A phenylalanine on a strand, Phe for short, marks the site studied here, on a carboxypeptidase regulatory-like domain-containing protein from Planctomycetales. The binder is a helical miniprotein of 87 residues. All structures and outcomes below are model predictions, untested by experiment.

Target, possibly one domain of the full protein: MLAVALLLALGCGENMPVGDRVPTVPVKGQLLVDGEPAAAVKVQCVRNSGPQDGLPGSGAFTDEEGRFAVSTFVSGDGVPTGAYRVTFFWGQYNLMNGRYVGPDKLEGKYSDPDESKITFTVEDQGKPVDLGTIELSTK

Starting binder: SKERRLRMAFEEMYELFGEYLKKGKVSYKELFLQAQNILERHGIEGDEILDDLRDVFELIEKGGDYEEFKRLMNKIYKKYAKKYEKQ

Computed backbone of the complex, before any changes:
Amino acid sequence: MLAVALLLALGCGENMPVGDRVPTVPVKGQLLVDGEPAAAVKVQCVRNSGPQDGLPGSGAFTDEEGRFAVSTFVSGDGVPTGAYRVTFFWGQYNLMNGRYVGPDKLEGKYSDPDESKITFTVEDQGKPVDLGTIELSTK
Amino acid sequence: SKERRLRMAFEEMYELFGEYLKKGKVSYKELFLQAQNILERHGIEGDEILDDLRDVFELIEKGGDYEEFKRLMNKIYKKYAKKYEKQ
Repeated sequence: MLAVALLLALGCGENMPVGDRVPTVPVKGQLLVDGEPAAAVKVQCVRNSGPQDGLPGSGAFTDEEGRFAVSTFVSGDGVPTGAYRVTFFWGQYNLMNGRYVGPDKLEGKYSDPDESKITFTVEDQGKPVDLGTIELSTK
Repeated sequence: SKERRLRMAFEEMYELFGEYLKKGKVSYKELFLQAQNILERHGIEGDEILDDLRDVFELIEKGGDYEEFKRLMNKIYKKYAKKYEKQ
């Protein structure tokens, strides 16, 4: 029952976690801010129905080309079935203490799920979702 | 439960960081951001855990031993699993 034993199940045999996961559908995209790729942007996919007890949130950080693949249970697995609103927070990595902190370079324009204009829906066993190129503005 | 969320978060980190250790060529910053994302998604307050994970990030960045990686990760997990058992 130690975490080490659970890690040994990786990629060997039929070791699907039960009771803790639900099926997911991959979700990806690319983020530009003011026309340029934006790295280290925190992307969150917020369920319209609210948090589901026992399930993690869904999100990602953008890479150096602004690309992201959403994770819920494991890297890149996407999101469970549902309707989602996407939010963005663009902090900075503080080299002094190794923290990712605000203030949000987007000044809160895209961090409120109730104001989000980026939405998508995932169906059970649906096709992967490609949100394409998302263009945000600091202006 | 909090303990269940912690277990799930550490399972995800074990898988991801184990792959980084095998592949190499990953920065401390990337490891930190991935760990923060995982902890936040699982609803885990991450400040203390992220501090403890610095030794793991340093090991991975320099391409260290996989057995030492497992030992460090397990040590950290046990520390916080014990803490959350009291809740």

At the start, the binder's helix 2 lies against target Phe61 and its neighbors, helix 1 meets loops around target Asp20 and Phe73, and helix 3 reaches target Arg99. Edits always name binder residues. Each mutant is built on, and compared with, the best design so far, called the working design.

Problem: What do R4Q and E12W, both in helix 1, do to the starting binder?

Solution: They bring a large predicted loss. Binder Arg4 forms a salt bridge with target Asp20, and Glu12 rests against target Phe73 and Val74. The mutant has no reliable placement, so its contacts are unknown. Glutamine lacks the charge for that bridge and tryptophan may be too bulky, but either edit could be responsible.

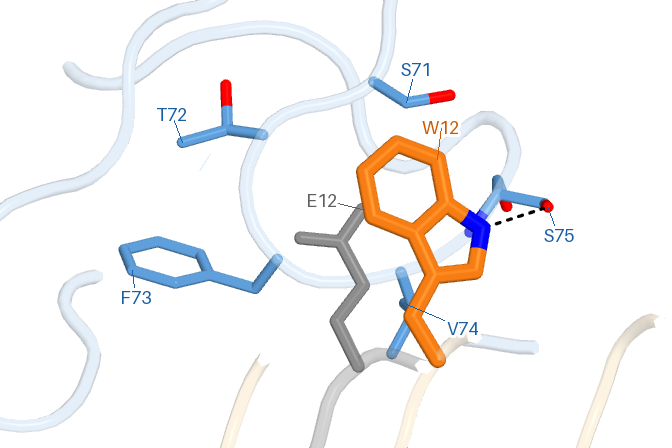
E12W is shown near target Phe73 and Val74, with the old side chain gray, the new one orange and target residues blue. Throughout, dashed lines are the polar contacts of just the one model drawn; the description keeps to bonds found in a majority of the models.

Problem: How does the binder fare with M8I in helix 1 and D47E in helix 3?

Solution: It comes out ahead in the prediction and becomes the working design. Binder Met8 lies against target Asp20 and Phe73, whereas Ile8 finds no lasting partner. Binder Asp47 only grazes target Arg99, but the longer Glu47 lies along it and forms a salt bridge. That reach plausibly helps, although the binder also shifts, pairing its Lys29 with target Glu64 and bringing its Gln36 onto target Phe61.

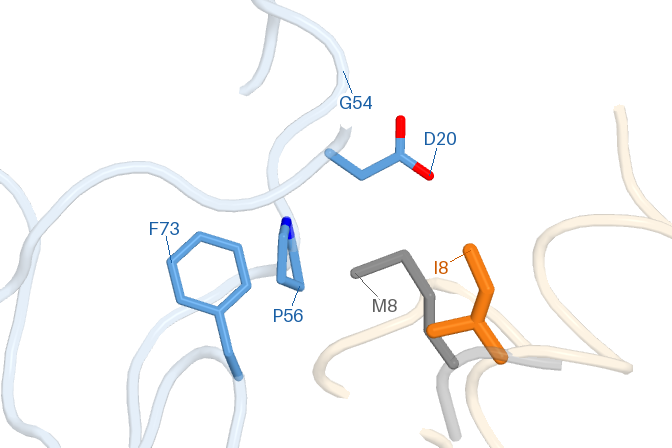
M8I is shown with target Asp20, Pro56 and Phe73.

Problem: What follows from E15N in helix 1 and F32Y in helix 2?

Solution: Computed binding goes up, and both edits are kept. Binder Asn15 brushes target Leu10 and Met16, where Glu15 has no regular contact. Tyr32 covers the same target residues as Phe32: Tyr93, Gly98, Arg99 and Tyr100. Its hydroxyl may suit this partly polar patch, but the contacts do not clearly explain the gain.

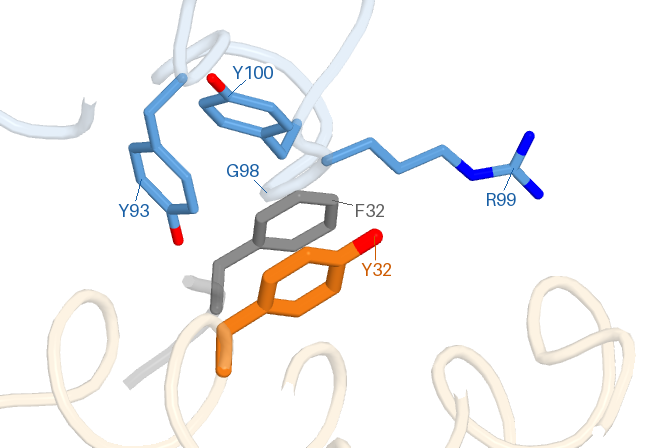
F32Y is shown beside target Tyr93, Gly98, Arg99 and Tyr100.

Problem: How does the calculation treat Y14E in helix 1 with E40M in helix 2?

Solution: It strongly disfavors them. Binder Glu14 gives up the contact Tyr14 makes with target Leu10. Met40 touches target Lys42 and Gln44 but, being neutral, cannot keep Glu40's salt bridge to Lys42. Binder Asn37 also loses its hydrogen bond to the backbone of target Gly59. These lost polar pairings are a likely cost.

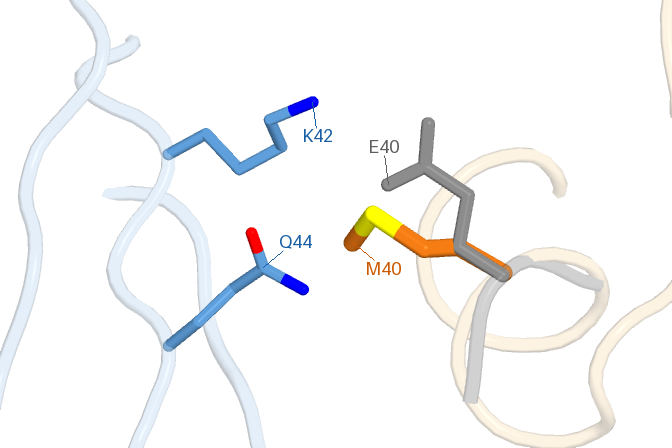
E40M is shown with target Lys42 and Gln44.

Problem: What happens with K29F and N37Y in helix 2, plus K78R in helix 4?

Solution: The mutant falls far behind in the prediction. Binder Phe29 stays on target Tyr93 and adds a backbone hydrogen bond, but loses the bridge to target Glu64. Tyr37 spreads over target Lys42 and Gly59 through Phe61, trading Asn37's hydrogen bond to Gly59 for one to Val43. Arg78 reaches target Leu10. Meanwhile, binder Tyr28 and Tyr32 leave target Tyr93, and Tyr32 also leaves Tyr100. The new rings may unsettle the fit despite their added contacts.

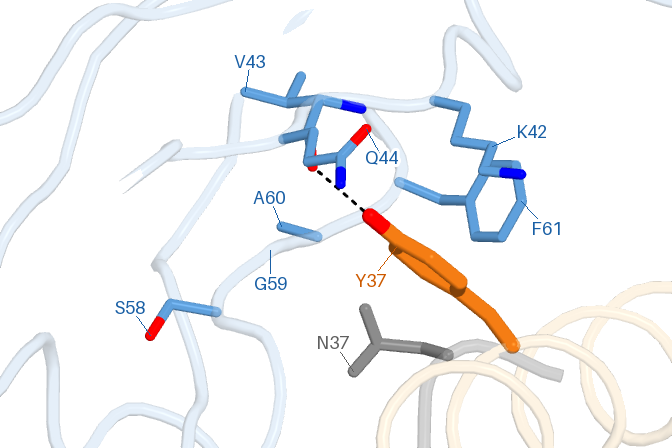
N37Y is shown with target Lys42, Val43, Gly59 and Phe61.

Problem: What is the effect of R41L in helix 2 and K70I in helix 4?

Solution: Computed binding drops sharply. Binder Arg41 lies along target Gly57, Ser58, Ser71 and Thr72, with a backbone-to-backbone hydrogen bond to Gly57 and another bond to Thr72's backbone. Leucine has neither its reach nor its polar tip, and the mutant cannot be placed with confidence. Binder Lys70 has no stable target contact, making position 41 the likelier cause.

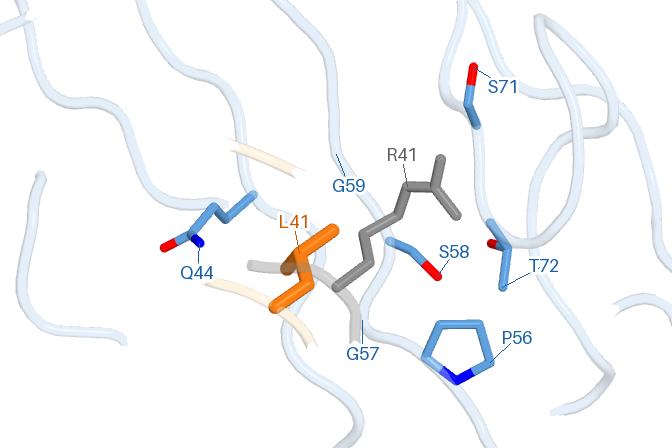
R41L is shown among target Gly57, Ser58, Ser71 and Thr72.

Problem: How do E12A, Y28F and D51K, in helices 1, 2 and 3 respectively, affect the design?

Solution: The predicted loss is large. In the working design, binder Glu12 skims target Phe73 through Ser75, Tyr28 leans on target Tyr93, and Asp51 pairs with target Arg99. Lysine would turn that last attraction into repulsion. With three edits and no dependable binding mode, this remains an inference.

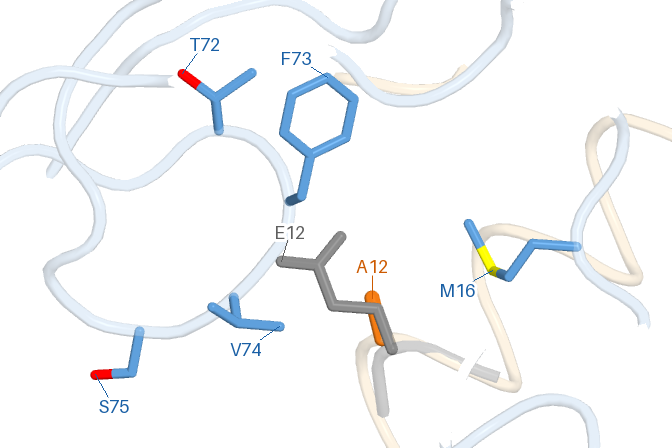
E12A is shown near target Phe73, Val74 and Ser75.

Problem: Where do K29E and Y32F, both in helix 2, leave the binder?

Solution: It ends up far behind in the prediction. Binder Glu29 still touches target Tyr93 but replaces Lys29's attraction to target Glu64 with a like charge. Phe32 keeps Tyr32's partners, while binder Gln36 slips off target Phe61. Charge reversal is a plausible cause, though the missing hydroxyl may also matter.

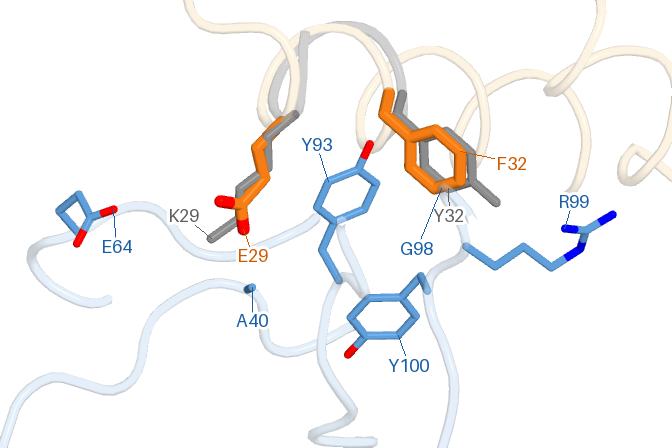
Y32F and K29E are shown with target Glu64, Tyr93, Arg99 and Tyr100.

Problem: What comes of E12T in helix 1 and R54T in helix 3?

Solution: The calculation heavily disfavors the pair. Binder Arg54 hydrogen-bonds to the backbone of target Asn97, probably beyond threonine's reach, while Glu12 has only glancing contacts. Threonine also suits helices less well than either residue. The mutant's position is too uncertain to distinguish these effects.

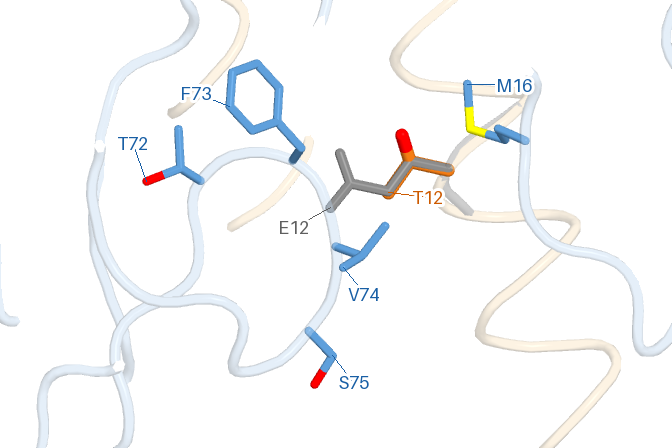
E12T, laid onto the earlier design's pose, is shown near target Phe73, Val74 and Ser75.

Problem: How does the design respond to E11G in helix 1 and Y66M in helix 4?

Solution: Computed binding goes down. Binder Glu11 grazes target Leu10 and Met16, and Gly11 only Met16. Neither residue at binder position 66 holds a target contact. Such small differences explain little, though glycine may loosen the helix, or losing tyrosine may disturb the binder's own packing.

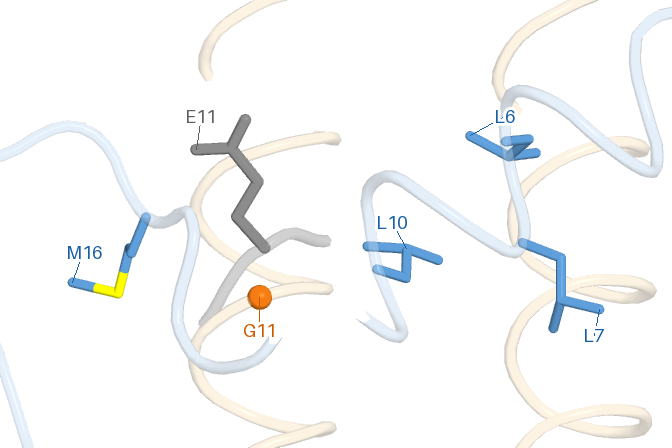
E11G is shown with target Leu10 and Met16.

Problem: What do Y32S, Q36W and R41G do together in helix 2?

Solution: They produce a large predicted loss, with no trustworthy placement. Serine removes the ring covering target Tyr93 and Gly98 through Tyr100. Tryptophan may crowd target Phe61 and Tyr100, where binder Gln36 fits. Glycine removes the side chain lying along target Ser71 and Thr72. Any of these could suffice.

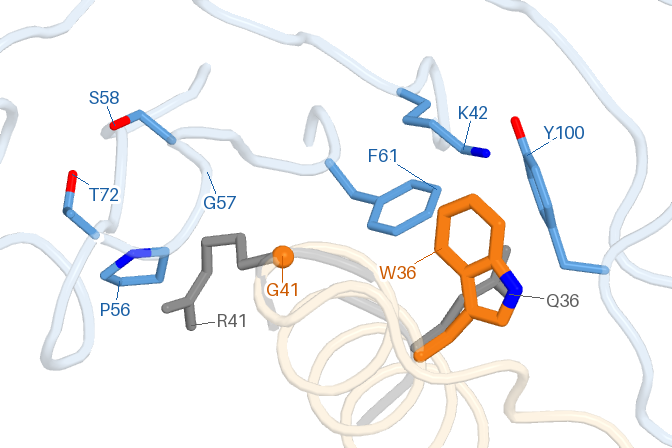
R41G and Q36W, laid onto the earlier design's pose, are shown with target Gly57, Phe61, Thr72 and Tyr100.

Problem: How does a mutant with E12P in helix 1 and D51E in helix 3 compare?

Solution: It is strongly disfavored by the calculation, and its binding mode is unresolved. Binder Glu12 only skims the target, but proline tends to break helices. Glu51 retains the charge with which Asp51 pairs with target Arg99, although its extra length might spoil the geometry.

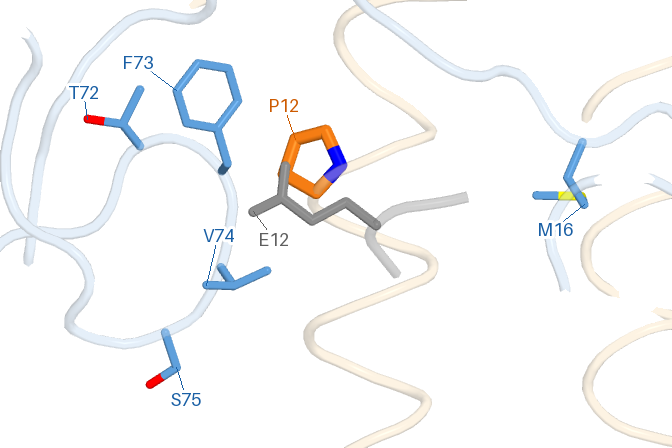
E12P is shown near target Phe73, Val74 and Ser75.

Problem: What results from I8T and E12A in helix 1, with R41K in helix 2?

Solution: Computed binding falls steeply, and no convincing placement emerges. Binder Ile8 touches target Met16 only lightly, as Glu12 does the target's Phe73 loop. Lysine keeps Arg41's charge but lacks its flat, hydrogen-bonding guanidinium group, which may matter beside target Thr72. However, E12A also appears in an earlier large loss, so the cause is uncertain.

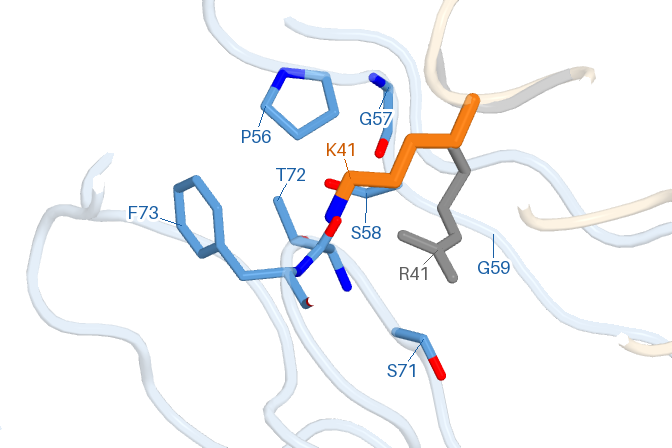
R41K, laid onto the earlier design's pose, is shown with target Gly57, Ser58, Ser71 and Thr72.

Problem: What is the outcome of Y28E and L33T in helix 2?

Solution: The mutant comes out far behind in the prediction and cannot be reliably positioned. Binder Tyr28 rests on target Tyr93, and Leu33 on target Phe61 and Tyr100. A charged glutamate and a small, polar threonine probably cover these rings poorly.

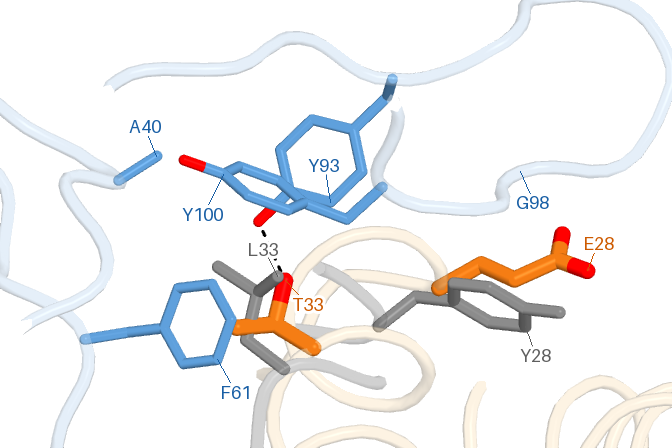
L33T and Y28E are shown with target Phe61, Tyr93 and Tyr100.

Problem: How do E12D in helix 1 and Y66V in helix 4 fare?

Solution: They give a predicted loss. Binder Asp12 keeps Glu12's light contact with target Phe73 through Ser75, and position 66 still has no steady partner. The contacts offer no clear reason, but aspartate and valine are both relatively poor helix formers.

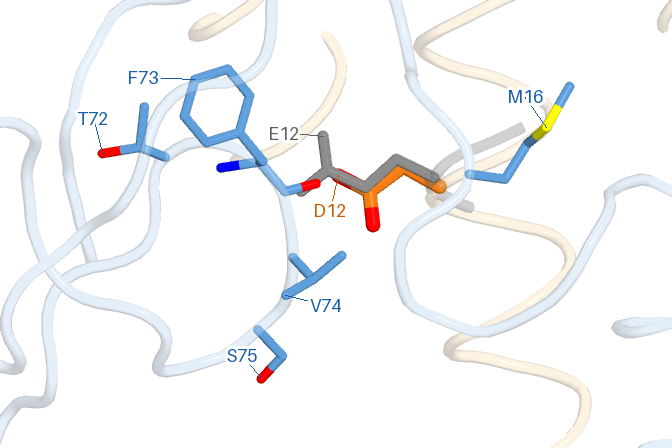
E12D is shown near target Phe73, Val74 and Ser75.

Problem: What changes with R4K and Y14L in helix 1, and K29R in helix 2?

Solution: The calculation favors this mutant, which becomes the working design. Binder Lys4 only brushes target Asp20, giving up Arg4's salt bridge. Leu14 grazes target Gly11, whereas Tyr14 rests on Leu10. Arg29 stays on target Tyr93 without bridging to Glu64. As the binder shifts, its Leu33 reaches Tyr93 and its Tyr28 and Tyr32 leave that ring. This repacking may help, but no single edit can be credited.

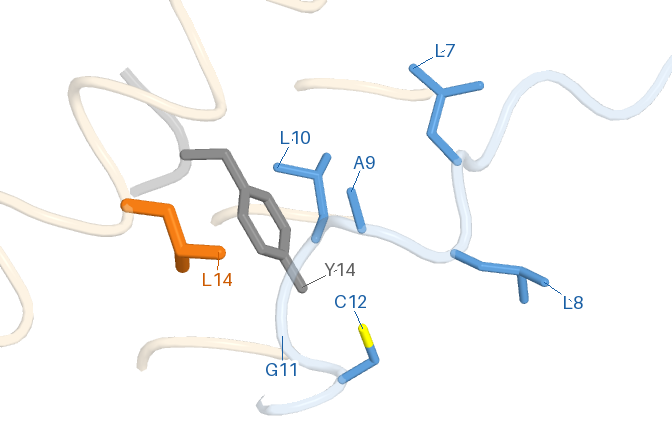
Y14L is shown with target Leu10 and Gly11.

Problem: What difference do I8V and F10Y make in helix 1?

Solution: Computed binding is essentially unchanged, and the working design stays. Binder Ile8 now rests on target Val18 and Gly19, and Phe10 skims target Leu10. Neither replacement keeps a stable contact, suggesting that these peripheral interactions contribute little.

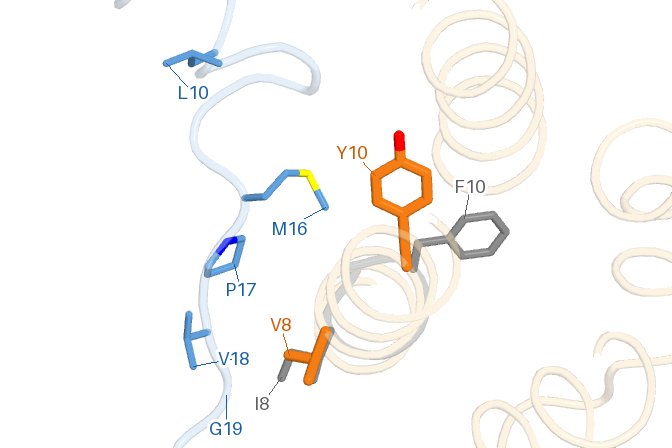
I8V and F10Y are shown with target Leu10, Val18 and Gly19.

The best design overall carries R4K, M8I, Y14L, E15N, K29R, F32Y and D47E. It comes out far ahead of the start in the prediction, with a confidently modelled interface.

Final binder: SKEKRLRIAFEEMLNLFGEYLKKGKVSYRELYLQAQNILERHGIEGEEILDDLRDVFELIEKGGDYEEFKRLMNKIYKKYAKKYEKQ

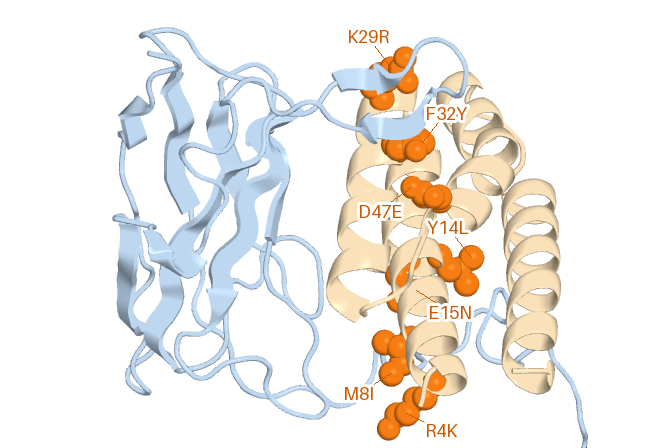
The final complex is shown with the target pale blue, the binder pale orange and side chains that differ from the start as orange spheres.

The predictions favor a binder whose helix 2 carries the interface, although grouped edits leave each position's share uncertain. Binder position 33 suits a hydrophobic leucine among target Ala40, Phe61, Tyr93 and Tyr100. Beside it, the calculation favors a long, positive side chain at 29 against target Tyr93, tyrosine at 32 against target Arg99, and glutamine at 36 against target Phe61 and Tyr100.

The favored polar partners are binder Asn37 for the backbone of target Gly59, Arg41 for the target's Gly57 and Thr72 loops, and Arg54 for the backbone of target Asn97. Acids suit binder position 40, facing target Lys42, and positions 47 and 51, facing target Arg99.

The predictions argue against reversing charge at binder positions 29 or 51, removing it at 40, adding large rings at 36 or 37, and putting glycine or proline into the helices. Helix 1 tolerates some changes, but every mutant replacing binder Glu12 or Arg41 comes out behind, so both are best retained.